# Minibinder Variants on the Mrr Domain of a Richelia Restriction Endonuclease

## The surface and the starting design

The target is the Mrr domain-containing protein of unclassified Richelia, a type IV restriction endonuclease. The binder covers a mixed surface: a helix with a greasy face and polar edges, a loop that presents leucine and phenylalanine, a short helical stretch ending in another phenylalanine, and strands carrying acidic side chains. Every structure and every binding effect described here is computed; none has been measured.

Target sequence: MLEVKNNYYLIADEYGTPELKISNLLRAFSSCPQKLGEGYKEVGLGLFTDEPQLSFLDFYLKQGEKLIIGEIRNYPVLNLDVATSIQEELKVSMQEANAQEAILIVPSIVSTEIQDYLKQHNIIVWDIEDIQVIEEIRNNLIKETVPIQQLAHA

Starting minibinder sequence: MREDRYELYFIIRYALKRVLRDGRGWRRIRRELLRYLRERARRDPEAEELARRLEAEGDFTDYRDFLYFILQLLRDFDDDRLYRFIEYLRRRLR

On the target, the first helix supplies E19, L20, S23, N24 and R27, with Y15, G16 and T17 in the loop before it. The second loop runs from L45 to D50 and leads into P52, Q53, S55 and F56. D58 and E71 lie on strands, and E96 on a later helix.

The binder is a five-helix minibinder that meets this surface mainly through helices 1 and 5. In helix 1, E3 forms a salt bridge with R27, F10 rests against L20 and L47, and K17 pairs with D58 and E71. In helix 5, R84 pairs with D50, Y88 covers P52, Q53 and F56, and R92 pairs with E96. This design is the first template.

## E3Q + Y36F + F85V

Three substitutions are made together. E3 in helix 1 holds a salt bridge with target R27. Y36 in helix 2 lightly contacts Y15, G16, T17 and L20, and F85 in helix 5 lies against S55.

The variant ranks level with the template, which is kept. Q3 now only grazes N24 and R27, F36 grazes Y15 and T17, and V85 has little hold on S55. These contacts may matter little, although gains and losses could also be cancelling within the group.

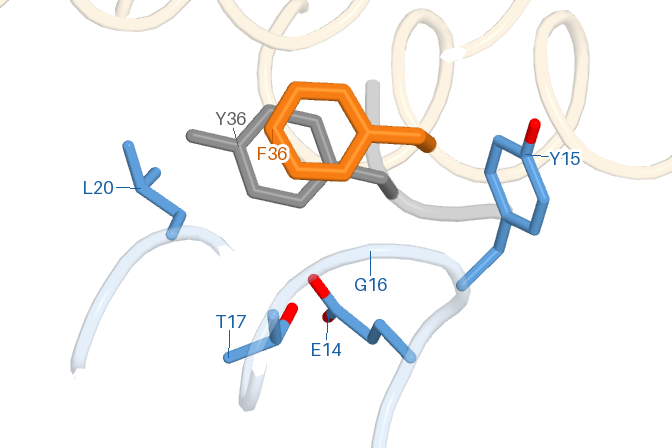
Close-up of Y36F near target residues E14, Y15, G16, T17 and L20, with the old side chain gray, the new one orange and the target's residues blue. In every panel, a dashed line is a polar contact in that particular model; some don't hold up in repeat predictions, and the text doesn't count them.

## R2S

R2 sits in the loop before helix 1 and has no steady contact with the target. The substitution swaps a long, positively charged side chain for a small polar one.

The variant ranks higher, and R2S is carried into the template. S2 does not touch the target either. Elsewhere, binder Y14 settles against target Y15, while I11 loses its contact with L20. The contacts do not explain the gain.

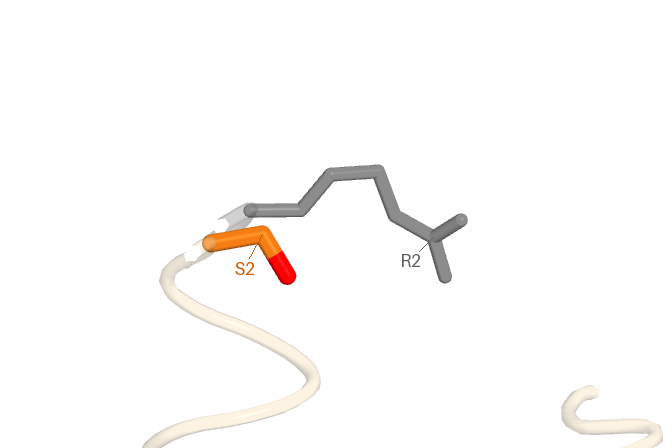
Close-up of R2S, where no target residue is close enough to be drawn.

## E7D + Y36F + R40L

E7, in helix 1, lies against target L20. Y36, in helix 2, now rests on Y15, and R40 in the same helix has no steady partner. Aspartate keeps the charge of glutamate on a shorter side chain, phenylalanine drops a hydroxyl, and leucine removes a positive charge.

This variant is expected to reduce affinity sharply, so the template stands. The model offers no dependable placement, and no new contacts can be read. The shorter acid at position 7 may reach the target less well, but the three substitutions cannot be separated here.

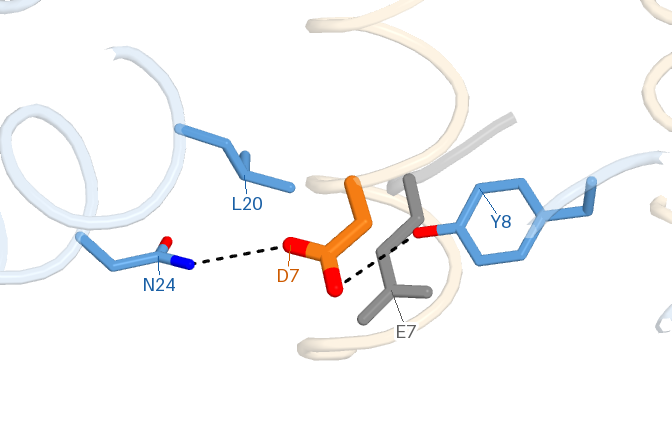
Close-up of E7D near target residues Y8, L20 and N24.

## E3I + Y14F + K17H + R18W

All four positions are in helix 1. E3 pairs with R27. Y14 covers Y15, G16 and E19 and hydrogen-bonds to E19. K17 forms salt bridges with D58 and E71 and hydrogen-bonds to the backbone of F56. R18 lies against Y15.

The variant ranks far lower and is set aside. The binder is no longer placed with confidence, so its contacts are unknown. Histidine is shorter than lysine and mostly uncharged at neutral pH, which probably suits the acidic pair D58 and E71 poorly. The other three substitutions may share the blame.

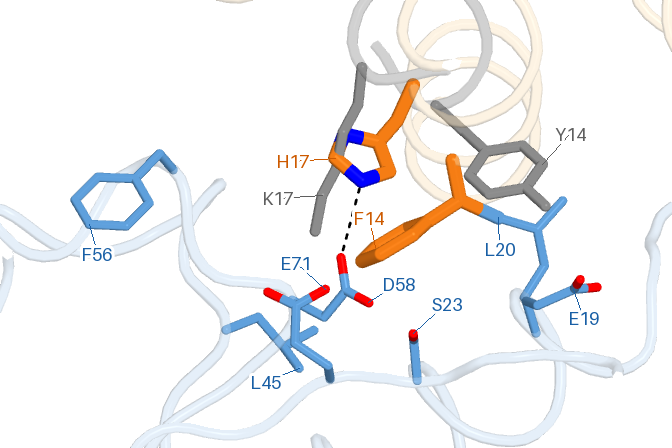
Close-up of Y14F and K17H near target residues E19, L20, S23, L45, F56, D58 and E71.

## Y14L + Y36F + R84K + L89V

Y14 still has its contacts with Y15, G16 and E19, including the hydrogen bond to E19. Y36 rests on Y15, and R84 in helix 5 forms a salt bridge with D50. L89, also in helix 5, has no steady contact.

Affinity is expected to be enhanced, and all four substitutions enter the template. L14 keeps its hold on Y15 and E19 without the hydrogen bond, F36 only grazes Y15 and T17, and K84 hydrogen-bonds to the backbone of D50. V89 remains without a partner. Elsewhere, Y6 gains a hydrogen bond to S23, R13 one to the backbone of L57, and R18 a salt bridge with E19. That new charge pairing may help, but no single substitution can be credited.

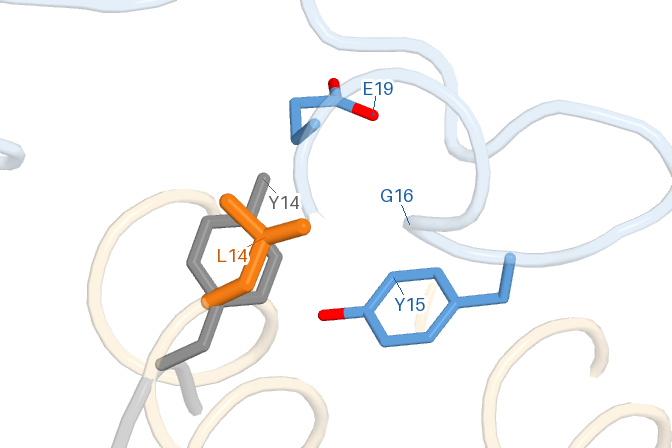
Close-up of Y14L near target residues Y15, G16 and E19.

## R13K + R81D + Y88D

R13, in helix 1, lies on L47 and hydrogen-bonds to the backbone of S55 and L57. In helix 5, R81 contacts F48 and T49 and hydrogen-bonds to the backbone of F48, while Y88 covers F56. Lysine retains the positive charge at 13; aspartate reverses it at 81 and replaces an aromatic ring at 88.

The variant ranks far lower, leaving the template unchanged. No reliable pose emerges. A small, charged aspartate is probably a poor substitute for tyrosine beside the greasy F56, though the share of each substitution is unknown.

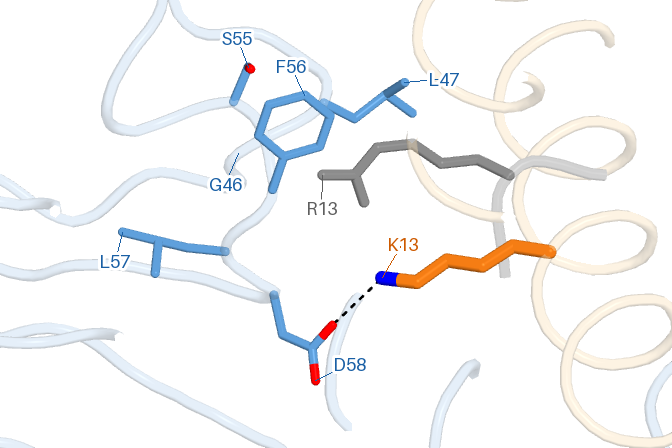
Close-up of R13K near target residues G46, L47, S55, F56, L57 and D58.

## F10E + I11L + I29K

F10 sits in helix 1 against E19, L20, S23 and L47. I11 touches Y15 and G16, and its own backbone hydrogen-bonds to Y15. I29, in helix 2, grazes Y15.

A large loss of affinity is expected, and the template is retained. The binder shifts on the target. E10 keeps L20 and hydrogen-bonds to S23 but no longer contacts L47. L11 moves onto L20, as does L14, and K29 touches nothing steadily. Y6 loses L20 and its hydrogen bonds to S23 and N24. Placing an acid close to target E19, where a greasy ring had been, is a likely contributor.

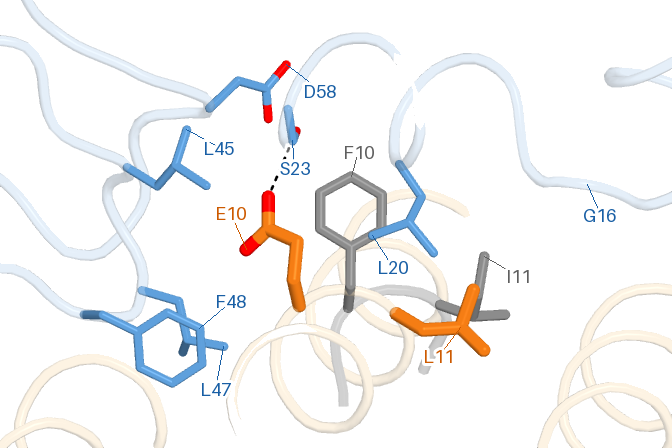
Close-up of F10E and I11L near target residues G16, L20, S23, L45, L47, F48 and D58.

## Y9P + L14F + R28P + R92K

Y9 in helix 1 lies on L47, and L14 in the same helix touches Y15 and E19. R28, in helix 2, has no steady contact, and R92, in helix 5, pairs with E96. Two of the four substitutions introduce proline within a helix.

The variant ranks far lower and is not carried forward. Its placement is too uncertain to yield contacts. Proline cannot supply the backbone hydrogen bond that a helix normally uses, so the binder's own fold may suffer before any contact is considered.

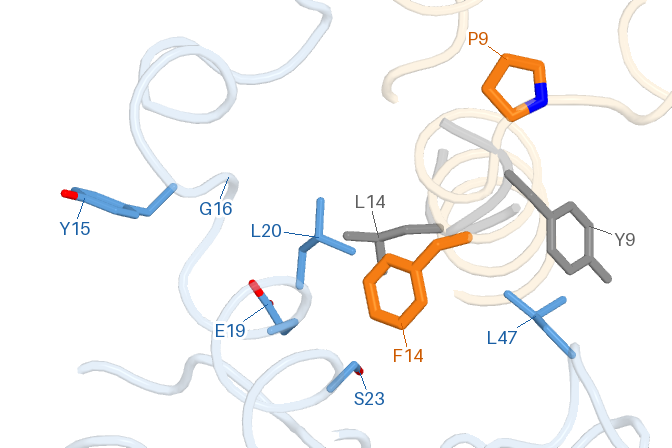
Close-up of L14F and Y9P near target residues Y15, G16, E19, L20, S23 and L47.

## E7D + K84L + R92L

E7 again lies against L20. At the other side of the interface, in helix 5, K84 hydrogen-bonds to the backbone of D50 and R92 forms a salt bridge with E96. The leucines remove both positive charges.

Affinity is expected to fall steeply, and the template stays as it is. The model does not settle on a pose. Leucine cannot pair with E96 as arginine does, which may account for part of the loss; the shorter acid at 7 may account for another part.

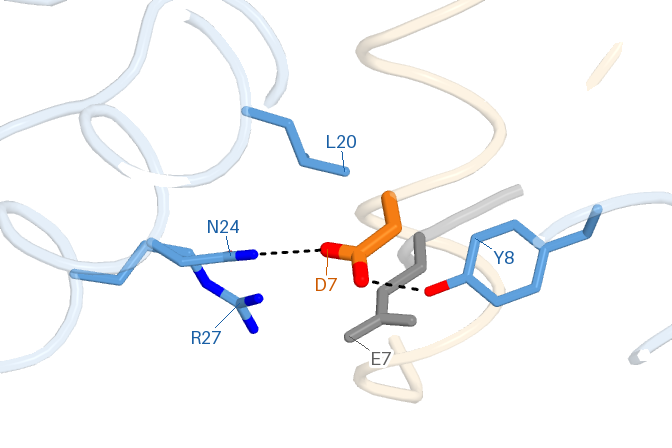
Close-up of E7D near target residues Y8, L20, N24 and R27.

## R13K

This substitution is now made alone. R13 rests on L47 and hydrogen-bonds to the backbone of S55 and L57. Lysine keeps the charge but has fewer groups able to hydrogen-bond.

The variant ranks lower, a plain loss rather than a severe one, and arginine is kept. K13 still touches L47 and bonds to the backbone of S55 and now G46, but not L57. Y6 loses a hydrogen bond to N24, and R81 its contact with T49. In this template, lysine's smaller bonding capacity may be the cost.

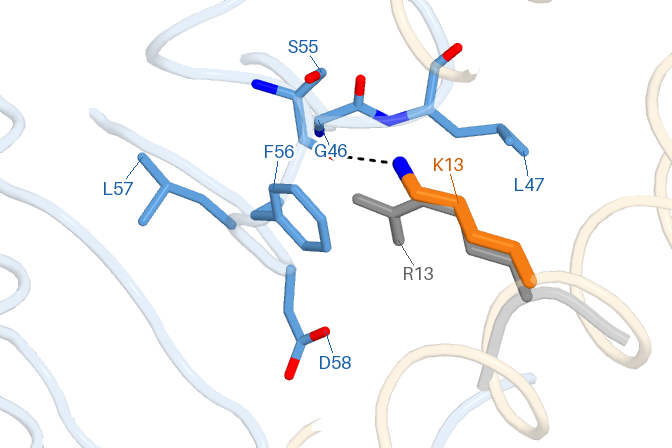
Close-up of R13K near target residues G46, L47, S55, F56, L57 and D58.

## E3L + E7M + K84R

E3 holds its salt bridge with R27, E7 lies against L20, and K84 hydrogen-bonds to the backbone of D50. Two acids in helix 1 become hydrophobic, while position 84 keeps its positive charge.

The variant ranks far lower, so none of the three is adopted. No trustworthy pose is available for comparison. Leucine cannot make a polar bond to R27, a probable handicap at position 3, but the contributions remain entangled.

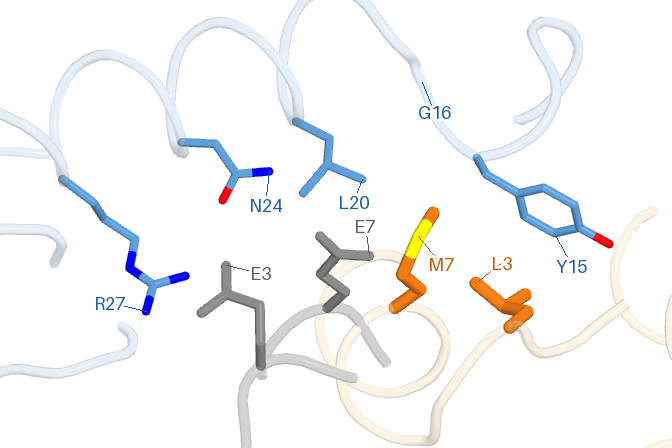
Close-up of E7M and E3L near target residues Y15, G16, L20, N24 and R27.

## E3Q + I11M + R13K

E3 pairs with R27. I11 touches Y15 and G16 and hydrogen-bonds to Y15 through its own backbone. R13 lies on L47 and bonds to the backbone of S55 and L57. All three substitutions fall in helix 1.

Affinity is expected to be greatly enhanced, and the three substitutions join the template. The binder shifts. Q3 hydrogen-bonds to N24 and R27, M11 moves onto T17 and L20, and K13 bonds to the backbone of G46, S55 and L57. The backbone of M1 bonds to R27, E7 bonds to N24, and Y6 exchanges L20, F48 and its N24 bond for L45. Lysine at 13 ranks lower alone, so its value seems to depend on its setting; the group's gain cannot be divided.

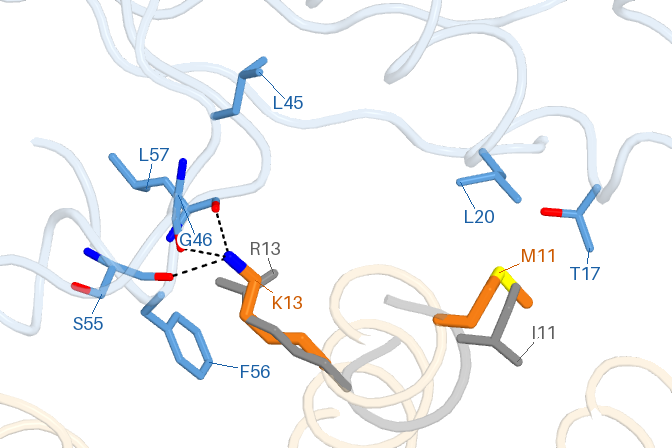
Close-up of R13K and I11M near target residues T17, L20, L45, G46, S55, F56 and L57.

## Y9L + G58D + F60I

Y9 contacts L47 and F48 and hydrogen-bonds to the backbone of G46. G58 and F60 lie in a loop with no steady target contact.

The variant ranks level with the template, which is retained. L9 only grazes L47, and D58 and I60 of the binder remain without partners. K13 gains contact with L47 and V89 with F56, while E7 loses its contact with N24 and D79 its contact with F48. The new greasy contacts may offset what tyrosine gave up.

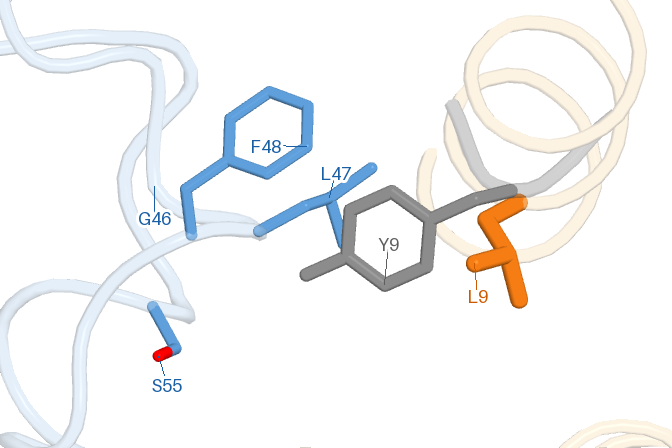
Close-up of Y9L near target residues G46, L47, F48 and S55.

## E7M + R40N + R92Q

E7 touches L20 and N24 and hydrogen-bonds to N24. R40, in helix 2, hydrogen-bonds to the backbone of Y15. R92 lies on F56 and pairs with E96.

This variant ranks far lower, and the template holds. M7 contacts Y15 and L20 but has no bond to N24, N40 only brushes E14, and Q92 finds no steady partner. Y9 and K13 also lose their hydrogen bonds to the backbone of G46. The loss of polar and charged pairings is a plausible cause, shared among three positions.

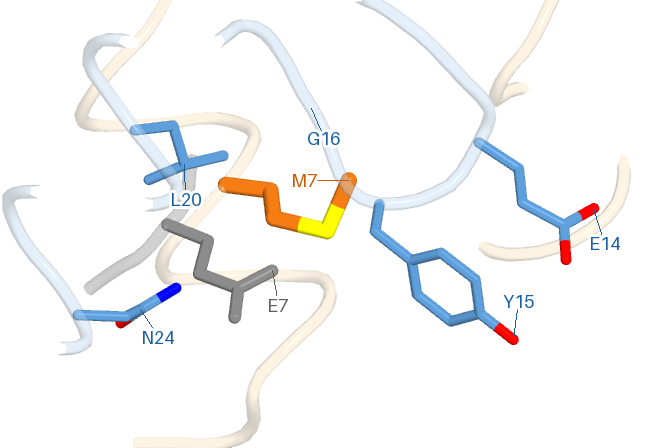
Close-up of E7M near target residues E14, Y15, G16, L20 and N24.

## L74I + F77A + L82I

L74 and F77 belong to helix 4; the first has no steady target contact and the second grazes F48. L82, in helix 5, lies on F48. All three substitutions keep a nonpolar side chain, but alanine is much smaller than phenylalanine.

A severe drop in affinity is expected, and the template is unchanged. The pose shifts: I74 and A77 touch nothing steadily, and I82 only skims L47. Y9 and K13 lose their bonds to the backbone of G46. Direct contacts at 74 and 77 are too slight to explain much; the lost bulk at 77 may disturb the binder itself.

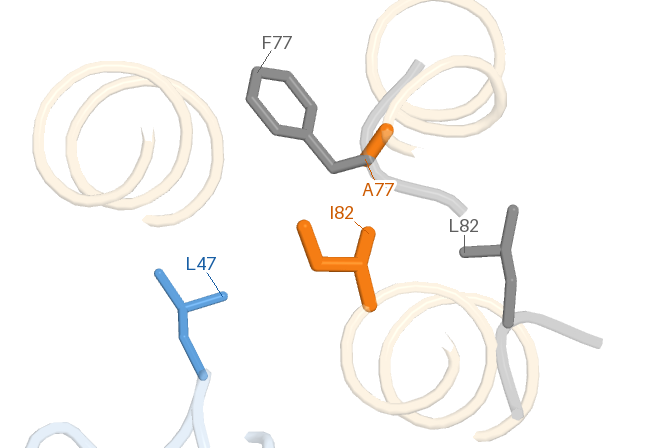
Close-up of L82I and F77A near target residue L47, with the old binder laid onto the new pose.

## F10Y + K84R + F85R + Y88K

F10 rests on E19, L20 and S23. In helix 5, K84 touches P52 and forms a salt bridge with D50, F85 lies on S55 and F56, and Y88 covers P52, Q53, F56 and E96, with a hydrogen bond to E96.

The variant ranks far lower and is rejected. Y10 keeps the contacts of F10, and R85 retains S55 and F56 while adding a hydrogen bond to S55. R84 and K88, however, have no steady contact. Losing the aromatic ring at 88 probably hurts, although the bond between K84 and D50 disappears as well.

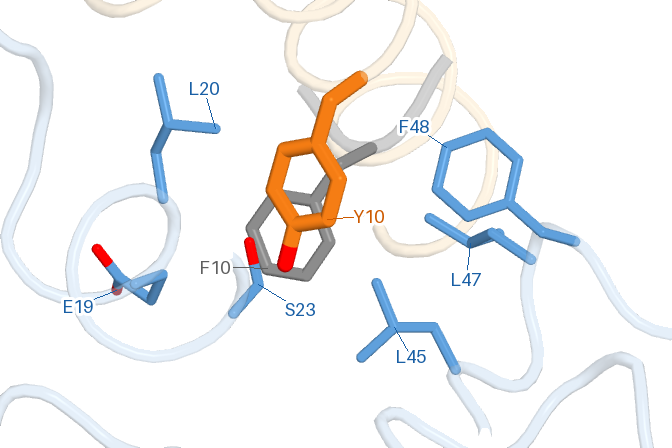
Close-up of F10Y near target residues E19, L20, S23, L45, L47 and F48.

## E7D

Aspartate at 7 is now tested alone. E7 contacts L20 and N24 and hydrogen-bonds to N24; the substitution keeps the acid and shortens its side chain.

Affinity is expected to fall sharply, and glutamate stays. D7 still touches L20 and bonds to N24, but Y9 and K13 lose their hydrogen bonds to the backbone of G46. R21 gains a salt bridge with E71, which does not rescue the variant. The shorter side chain may fit less well, yet the contacts at position 7 change too little to explain so large a loss.

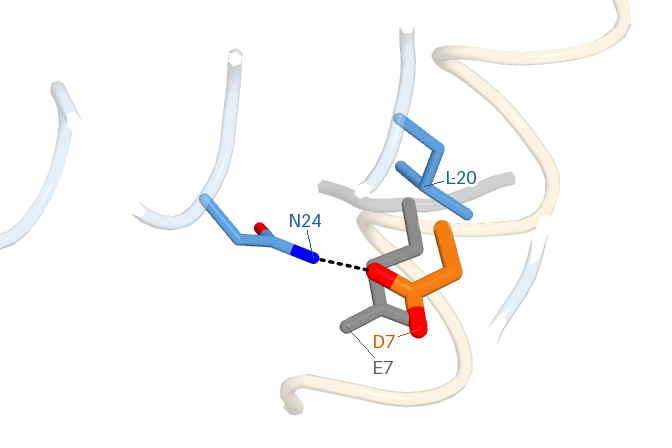
Close-up of E7D near target residues L20 and N24.

## Y9L

Leucine at 9 is likewise made alone. Y9 touches L47 and F48 and hydrogen-bonds to the backbone of G46, a bond leucine's side chain cannot make.

The variant is indistinguishable in rank from the template, which is retained. L9 still lies on L47. K13 gains L47 and F56 but loses its bond to the backbone of G46, and Y6 gains F48 as D79 and L82 lose it. Greasy contact with L47 may be enough at this position.

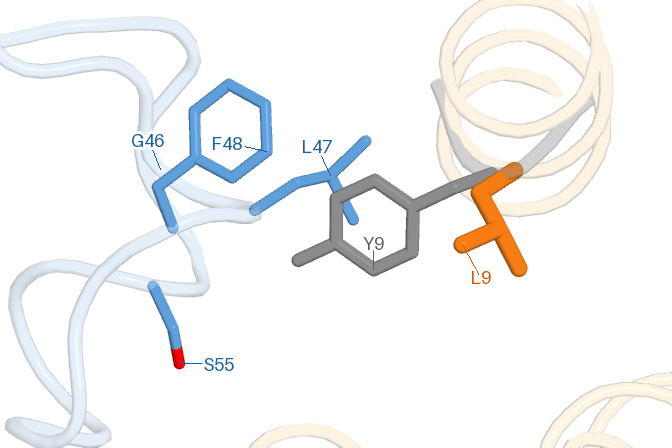
Close-up of Y9L near target residues G46, L47, F48 and S55.

## The final design

The best-ranked design is the template formed by E3Q + I11M + R13K, on top of R2S and Y14L + Y36F + R84K + L89V. It ranks far higher than the starting design.

Final minibinder sequence: MSQDRYELYFMIKLALKRVLRDGRGWRRIRRELLRFLRERARRDPEAEELARRLEAEGDFTDYRDFLYFILQLLRDFDDDRLYKFIEYVRRRLR

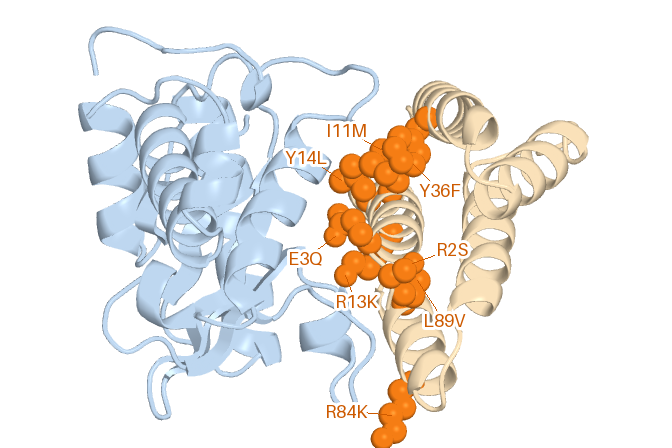
The whole final complex, with the target pale blue, the binder pale orange and the side chains that differ from the start shown as orange spheres.

## What this target wants from a binder

The predictions favor a helix 1 that combines greasy and polar side chains. Position 7 gives the clearest lesson: glutamate is favored, since aspartate alone ranks far lower and methionine appears only in groups that do the same. Position 9 is more tolerant, accepting tyrosine or leucine against L47. At position 10, phenylalanine suits L20; glutamate and tyrosine there were tried only in losing groups, so neither is judged alone.

Position 3 favors a polar side chain facing N24 and R27, with glutamine present in the best design; isoleucine and leucine occur only in losing groups. Position 13 needs a hydrogen-bonding, positively charged side chain, but whether arginine or lysine is better depends on its neighbors. Lysine at 17 matches D58 and E71, and its one replacement, histidine, came with other substitutions.

In helix 5, a positive charge at 84 suits D50, an aromatic ring at 88 suits F56, and arginine at 92 suits E96. Each was altered only in combination, so these preferences are less certain. The predictions advise against proline within the helices, against new acids near E19 or in place of the ring by F56, and against giving up the positive charge facing E96. R2S is a reminder that a favorable substitution need not touch the target at all.